# Shaping a nanobody against an LpdD-like protein

Target, an LpdD-like chaperone-like domain-containing protein from a Clostridiales bacterium: MSYINCFELTAGKPPYKLFASVSGTFQGINIYVGGGTDPHIGSVAISIPRASLEDPNKRSCTTSVFNCIGHKDDIVAKIFSEAVCIKYDCVVTVSAGIHIDNASSDQIDEIKKISKDLLNSLLIELEKHARKGEQK

Starting nanobody: EVQLVESGGGLVQPGGSLRLSCAASGFTISNALMSWVRQAPGKGLEWVSYIGYSSTRINYADSVKGRFTISRDNSKNTLYLQMNSLRAEDTASYYCARVFVITFEPDVWGQGTLVTVSS

Folding the sequences together gives this model.
Amino acid sequence: MSYINCFELTAGKPPYKLFASVSGTFQGINIYVGGGTDPHIGSVAISIPRASLEDPNKRSCTTSVFNCIGHKDDIVAKIFSEAVCIKYDCVVTVSAGIHIDNASSDQIDEIKKISKDLLNSLLIELEKHARKGEQK
Amino acid sequence: EVQLVESGGGLVQPGGSLRLSCAASGFTISNALMSWVRQAPGKGLEWVSYIGYSSTRINYADSVKGRFTISRDNSKNTLYLQMNSLRAEDTASYYCARVFVITFEPDVWGQGTLVTVSS
């Protein structure tokens, strides 16, 4: 018997290799996004789905973010959390911790690009599972 | 204790209507992806419909589109399936389920309610 469904994805190459560890429950989806030279936990976001206040036929979400002291992974945590929450109409939690020692601005920009690629891959993988569920 | 209890099944003539109810206890249905699944005699399970948090994630199997409507009443913690224009092939035990968001695998089932569509 399984009551947690899990998968992992990766994007990029060392030292910019990132990974997402994804687990699902009945209530929602939990994601860890880590990478670089010293993966950690720098931020946590939770998104709760709701109808858009401007258009009740559109999905939106309400997001809360917590940053650990001295960390700014909140952009990654929030972007993943909101994108998945809006697409799948469920509660989403994301913890994020991507670290490169003494990162230059160019390295930070590369991490942002790879995070976006990882998010796109994650959305594609989730869609594969959703299509299987709907076709049974 | 998490429980789902279906009711509203019975014998109905082709073209008739029934409304199934699923009372949930031990959790709040507005915080879950909820589904209806059916099993015809001697057949496997067939997914019928699901409803998500914001009610914008609603879908139906092709075999029931336009005839069945899933809904919920959060104040009663109850899921519904309105079945119209019933056909003999709709004869089945109907189960409500709480499902995993990614795979749609049932986490919790009810005991089922039997719908028989016959002249």
């Amino acid at each position: 018997m399984s009551y947690i469904n899990c998968f992992e994805l990766t994007a990029g190459k060392p030292p910019y290799k990132l990974f997402a560890s994804v687990s699902g429950t009945f209530q929602g989806i939990n994601i860890y996004v880590g990478g670089g030279t010293d993966p950690h936990i720098g931020s946590v976001a939770i998104s709760i789905p709701r109808a858009s206040l401007e258009d009740p036929n559109k999905r939106s979400c309400t997001t809360s973010v917590f940053n650990c002291i001295g960390h700014k992974d909140d952009i990654v945590a929030k972007i993943f959390s909101e994108a998945v929450c809006i697409k799948y109409d469920c509660v989403v939690t994301v913890s994020a911790g991507i670290h490169i020692d003494n990162a230059s601005s160019d390295q930070i920009d590369e991490i942002k690009k790879i995070s976006k690629d990882l998010l796109n891959s994650l959305l594609i993988e989730l869609e594969k599972h959703a299509r299987k569920g709907e076709q049974k | 204790e998490v429980q789902l209890v279906e009711s509203g099944g019975g014998l109905v003539q082709p073209g008739g209507s029934l409304r199934l109810s699923c009372a949930a206890s031990g959790f709040t249905i507005s915080n879950a992806l909820m589904s209806w699944v059916r099993q015809a005699p001697g057949k496997g399970l067939e997914w019928v419909s699901y409803i998500g948090y914001s009610s914008t994630r609603i879908n139906y199997a092709d075999s029931v589109k336009g005839r069945f409507t899933i809904s919920r009443d959060n104040s009663k913690n109850t899921l519904y399936l309105q079945m119209n224009s019933l056909r003999a092939e709709d004869t089945a035990s109907y189960y409500c389920a709480r499902v995993f968001v990614i795979t749609f695998e049932p986490d919790v089932w009810g005991q089922g309610t039997l719908v028989t569509v016959s002249s």

The nanobody's CDR2 loop lies beside target P49, R50 and D89. CDR3 runs from the target's N-terminus past F26 to the helix bearing L126, H129 and E134, while CDR1 touches F26 and the framework meets E134. Numbering is sequential along each chain, with no antibody scheme.

All structures and effects here come from a prediction model, and real binding may differ. Each round changes the template, the best nanobody so far, which stays in place unless a variant improves on it.

## Position 53 and the region around F26

What does Y53R in CDR2 do? It reduces predicted binding. The tyrosine lies against target P49, D89, C90 and V91 and hydrogen-bonds to the backbone of target Q27. Losing that ring may matter in this setting, but the variant cannot be placed reliably, so the cause is uncertain.

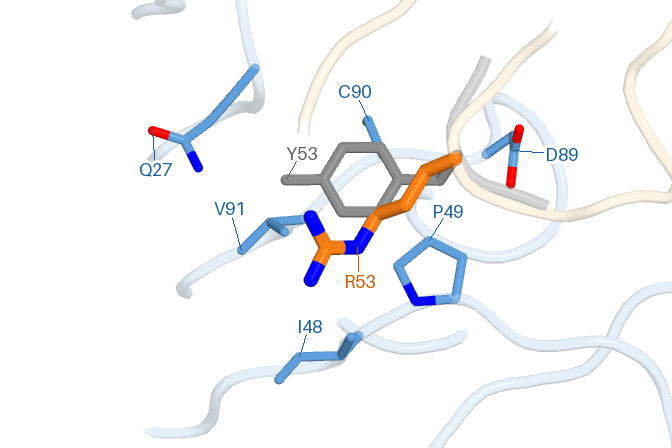
Y53R near target Q27, P49, D89 and V91, with the old side chain gray, the new one orange and target residues blue. The close-ups each come from a single predicted structure, whose polar contacts are dashed; the text follows the consensus of the predictions, so the two can differ.

How does A32Y/V99I/F100L, spanning CDR1 and CDR3, fare? Predicted binding is reduced. In the template, A32 rests on target F26, V99 grazes it, and F100 covers target S2, Y3 and T25. A tyrosine might crowd F26, but without a dependable structure no single change can be blamed.

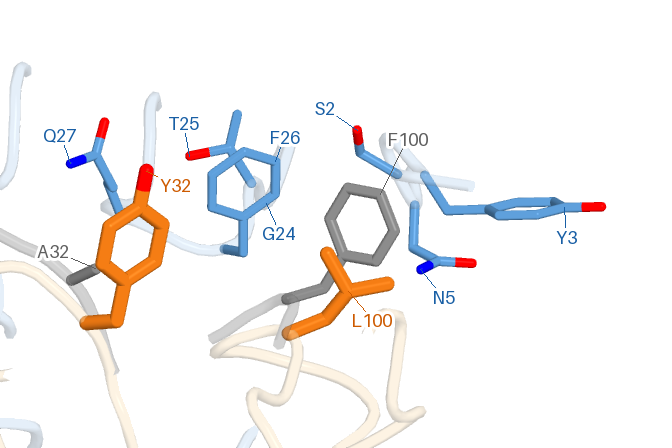
F100L and A32Y near target Y3, T25 and F26.

And V99L alone in CDR3? Predicted binding is unchanged. Leucine, like valine, only brushes target F26, so its extra carbon seems to find nothing useful to cover.

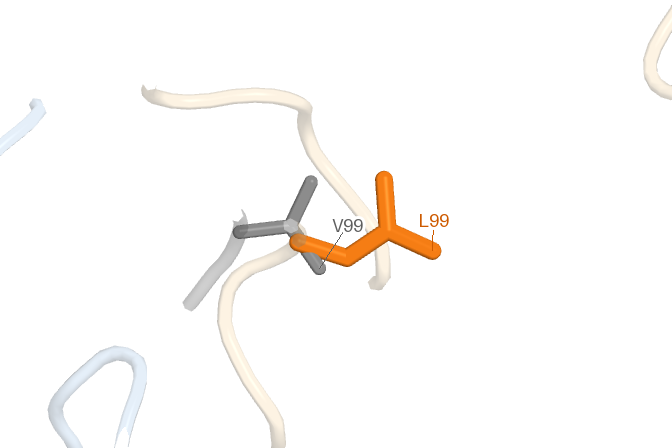
V99L, with no target residue near enough to draw.

## CDR3 and the two ends of the target

What follows from F100M/F104R in CDR3? Predicted binding improves, and this becomes the template. Flexible M100 keeps target Y3 and T25, trading S2 for I4 and F26. Where F104 lay on target A130 and G133, R104 keeps A130 and forms a salt bridge with E134. Binder I102 also gains a backbone hydrogen bond with target A130. Both a closer fit and charge pairing could contribute.

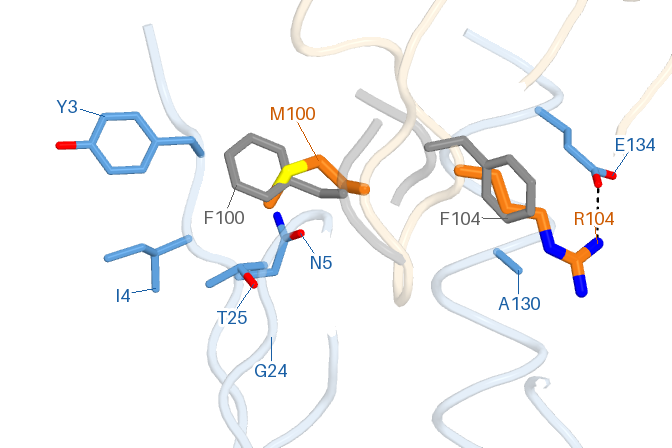
F100M and F104R near target Y3, I4, T25, A130 and E134.

What about R104I/D107W in the same loop? This pair reduces predicted binding and leaves the complex poorly defined. Isoleucine cannot keep the salt bridge to target E134, and tryptophan adds bulk where D107 only skims target M1 and F26. Either could be responsible.

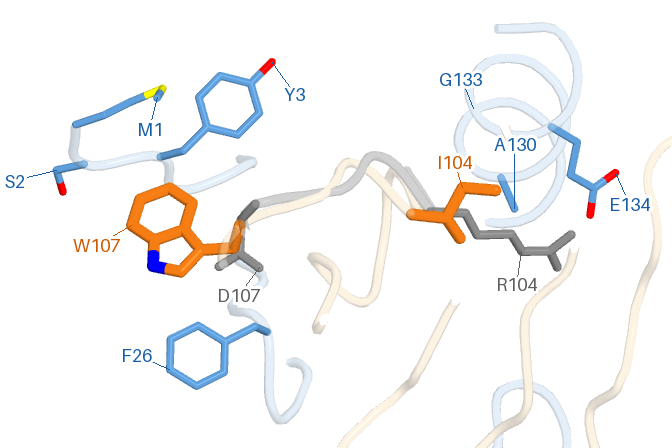
R104I and D107W near target M1, F26, A130 and E134.

## CDR2 and its neighbouring loops

Where does L33F/Y53R, in CDR1 and CDR2, lead? Predicted binding stays about the same. F33 reaches target D89 and C90, whereas leucine merely grazed F26. R53 keeps target P49 and D89 but gives up C90 and V91. Salt bridges appear from binder R57 to target E127 and from binder E105 to target K136, while some CDR2 packing disappears. Gains and losses may cancel.

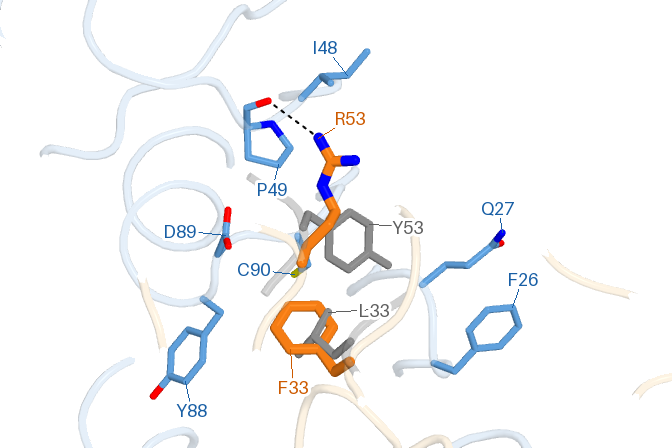
Y53R and L33F near target P49, D89 and C90.

How does A32I/M100I/T103K, in CDR1 and CDR3, compare? Predicted binding is reduced, and no trustworthy arrangement emerges. A32 grows beside target F26, a charge replaces T103 beside target N5, and a branched side chain replaces M100 along target Y3 and I4. Isoleucine may follow that surface less easily than methionine, though this round cannot isolate the effect.

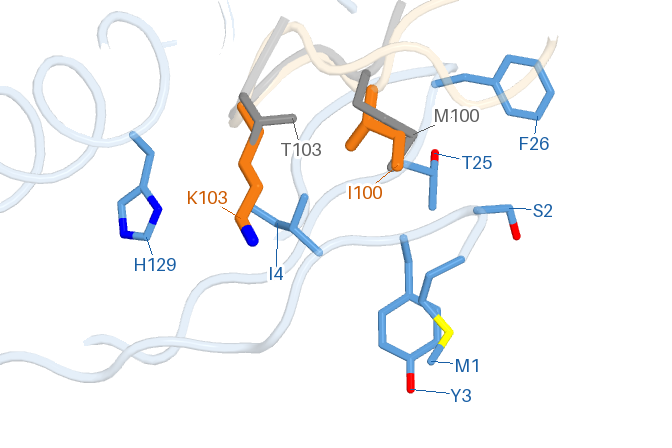
M100I and T103K near target Y3, I4, F26 and H129.

What is the effect of T56V/R98M/T103A across CDR2 and CDR3? Predicted binding is greatly reduced. T56 lies loosely near target A51 and R59, R98 rests on target F26, and T103 on target N5. Every change removes a polar group, but the variant's position is too uncertain to show which loss matters.

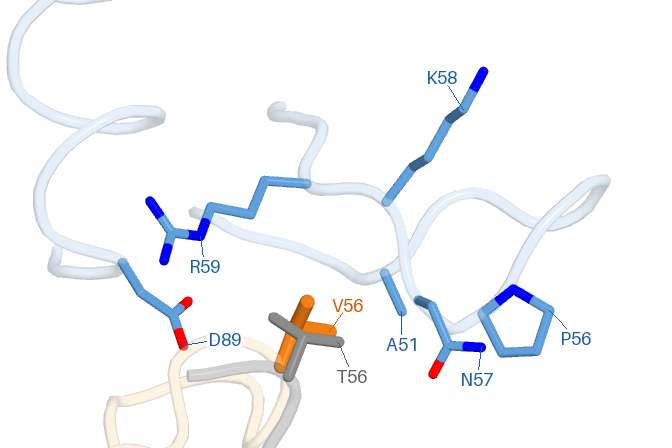
T56V near target A51, P56, R59 and D89.

What happens with Y53D in CDR2? It leaves predicted binding unchanged. Aspartate loses target V91 but retains P49, C90 and the hydrogen bonds to D89, and binder R57 adds a backbone bond to D89. The bonds at position 53 use its main chain, which may explain why an acid is tolerated beside another acid.

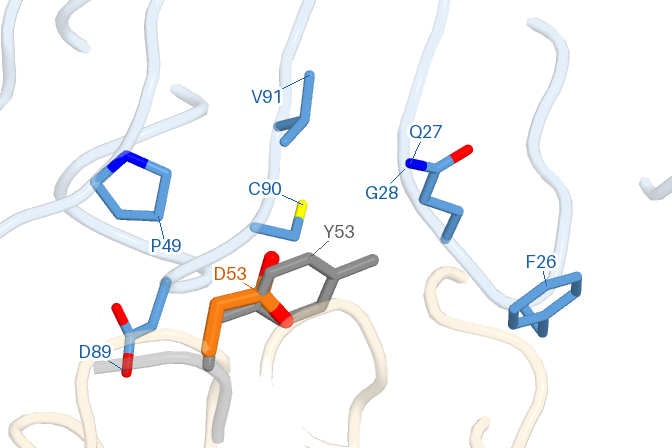
Y53D near target P49, D89, C90 and V91.

How does CDR2 respond to Y53R/S54T/R57F? Predicted binding is improved, and all three changes enter the template. T54 keeps serine's hydrogen bonds to target D89 and adds packing on target P49 and D89. F57 removes a positive charge next to target R59 and lies against R59, Y88 and D89. R53 loses the tyrosine's packing but keeps a backbone bond to D89.

Elsewhere, binder W47 meets target E134, binder T56 meets target N57, and binder E105 pairs with target K136. Since Y53R has not helped in earlier settings, tighter packing at 54 and relief of repulsion at 57 are plausible causes, though neither is tested alone.

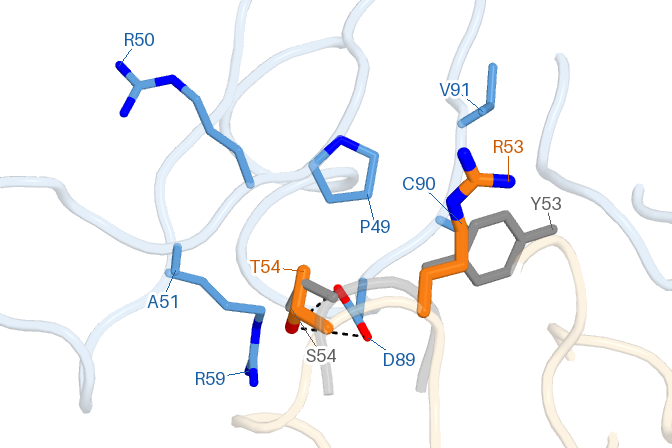
Y53R and S54T near target P49, R50, R59 and D89.

## Position 31, the CDR3 tip and position 54

What does N31Q in CDR1 bring? Predicted binding is unchanged. Either amide makes only glancing contact with target Q27, and the added length creates no new interaction.

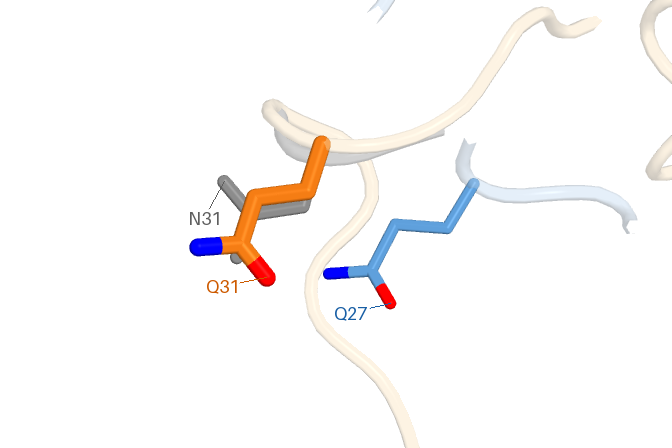
N31Q near target Q27.

And T103N in CDR3? There is no real shift in predicted binding. Asparagine sits against target N5 just as threonine does, suggesting that either small polar residue serves.

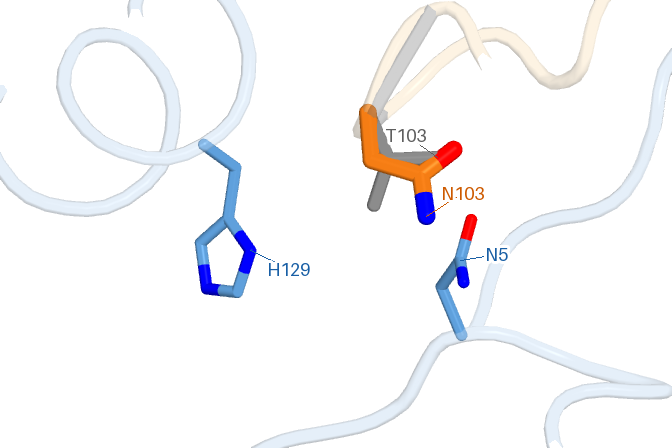
T103N near target N5 and H129.

What comes of N31L/T54A, in CDR1 and CDR2? Predicted binding is sharply reduced. L31 remains peripheral, skimming target F26 and Q27. A54 keeps its backbone bond to target D89 but loses the hydroxyl's bond and the packing on target P49, R50 and D89. Binder T56 also loses its hydrogen bonds to target R59. These losses point to T54A as the likelier cause.

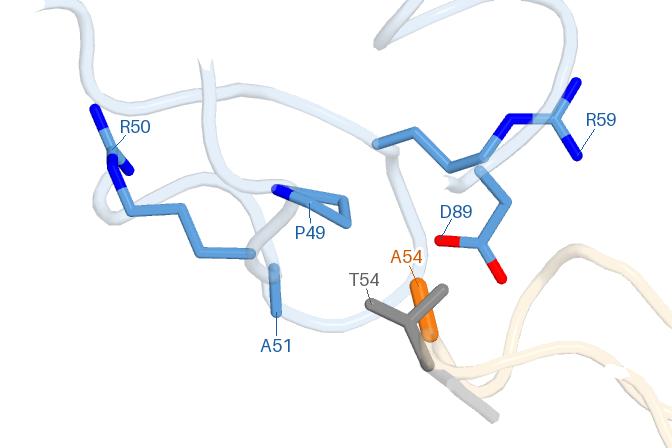
T54A near target P49, R50, R59 and D89.

How does I102T/R104E in CDR3 turn out? It greatly reduces predicted binding, with no reliable structure to inspect. I102 occupies a largely hydrophobic pocket formed by target N5, F7, G24, I29, L126 and H129, which smaller, polar threonine would probably fill poorly. E104 would replace the salt bridge to target E134 with like charges.

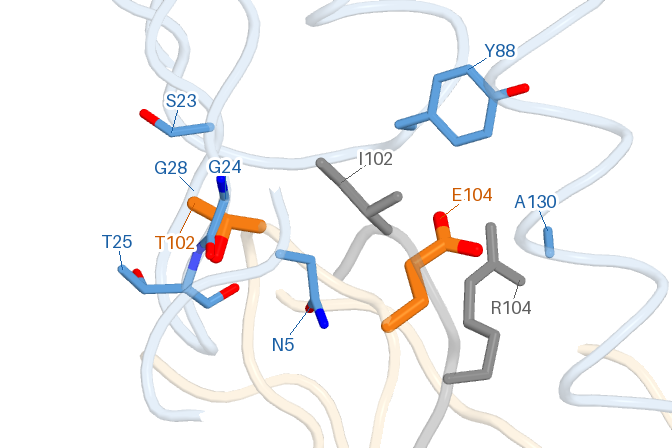
I102T and R104E, overlaid on the template's pose, near target N5, G24, Y88 and A130.

## The CDR2 turn and the contacts of CDR3

What does S55L in CDR2 do? Predicted binding improves, and leucine joins the template. Neither side chain holds a steady contact with the target, yet binder R53 now reaches target V91 and binder T56 packs against target A51. The benefit may be indirect, through the way the loop sits.

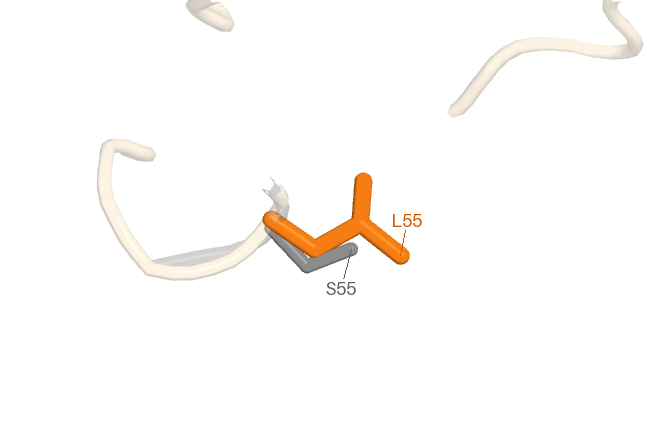
S55L, with no target residue near enough to draw.

What results from T54E/R98I/T103H in CDR2 and CDR3? Predicted binding is heavily reduced. Glutamate puts a long, negative side chain where T54 hydrogen-bonds to target D89, a likely mismatch. However, R98 on target F26 and T103 on target N5 change too, and the prediction settles on no clear complex.

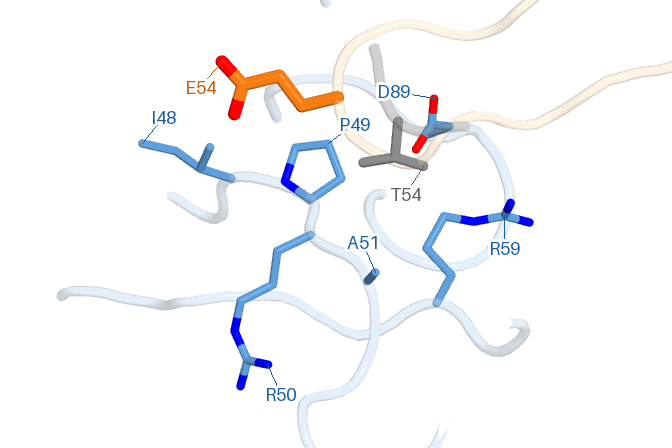
T54E, overlaid on the template's pose, near target P49, R50, R59 and D89.

What about G52S/R53K/D107N in those same loops? The reduction in predicted binding is large. S52 gains a hydrogen bond to target D89, but K53 leaves target P49, V91 and D89 for Q27 and C90. Binder T54 loses packing on target R50 and D89, T56 leaves target A51, and N107 loosens from target Y3. Although binder L55 now touches target A51 and R59, the new contacts seem not to compensate for a rearranged CDR2.

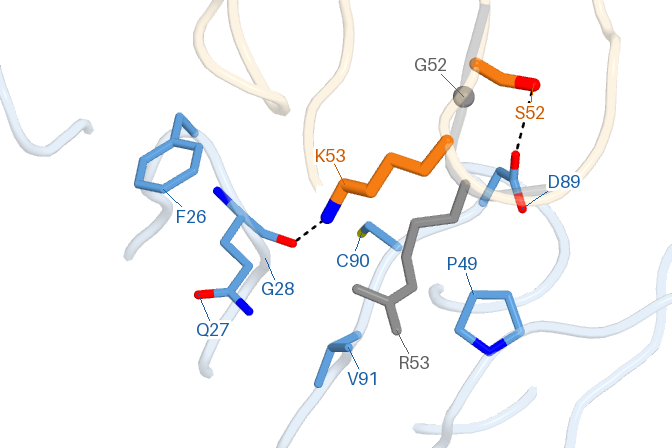
R53K and G52S near target Q27, P49, D89, C90 and V91.

How does A32I/I102Y, in CDR1 and CDR3, fare? Predicted binding is reduced. I32 adds target Q27 to its F26 contact. Y102 keeps most of the pocket, reaches target Y88 and hydrogen-bonds to the backbone of target N5. Meanwhile binder R53 loses target V91 and binder M100 loses target I4. Extra bulk may displace the neighbours, but the contacts do not clearly explain the result.

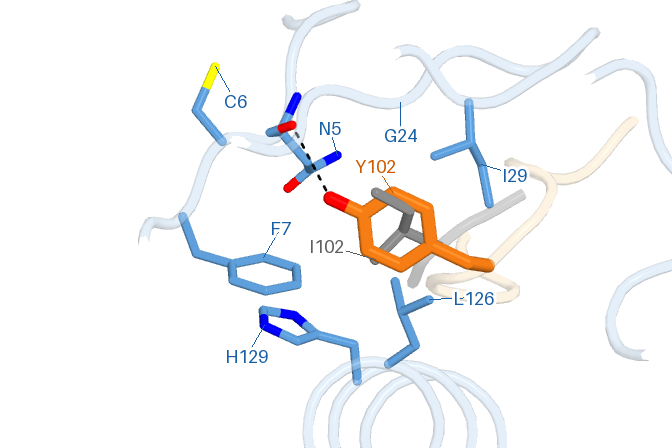
I102Y near target N5, F7, I29, L126 and H129.

## The whole interface

The best design carries Y53R/S54T/S55L/R57F/F100M/F104R. Its predicted binding is greatly improved over the start, and its modelled interface is moderately confident.

Final nanobody: EVQLVESGGGLVQPGGSLRLSCAASGFTISNALMSWVRQAPGKGLEWVSYIGRTLTFINYADSVKGRFTISRDNSKNTLYLQMNSLRAEDTASYYCARVMVITREPDVWGQGTLVTVSS

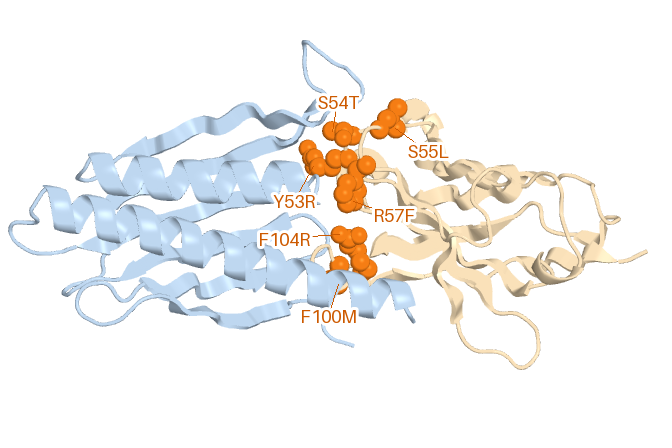
The final complex, with the target pale blue, the nanobody pale orange and side chains that differ from the start as orange spheres.

In CDR2, the predictions favor a small hydroxyl-bearing residue at 54 to bond with target D89, threonine at 56 to bond with target R59, and an uncharged ring at 57 against target R59 and Y88. Leucine is preferred to serine at 55, apparently indirectly. Position 53 lends its backbone to target D89, and the effect of its side chain depends on context.

In CDR3, they favor flexible, hydrophobic methionine at 100 along target Y3 and I4, isoleucine in the pocket at 102, a small polar residue at 103, and a positive charge at 104 facing target E134. V101 holds target T25 through its backbone, and E105 pairs with target K136. Conservative changes at binder 31 and 99 make little difference.

The predictions argue against bulk at 32, alanine or glutamate at 54, hydrophobic replacements for R98, threonine or tyrosine at 102, and losing the positive charge at 104. These warnings all come from combined changes, so each is provisional.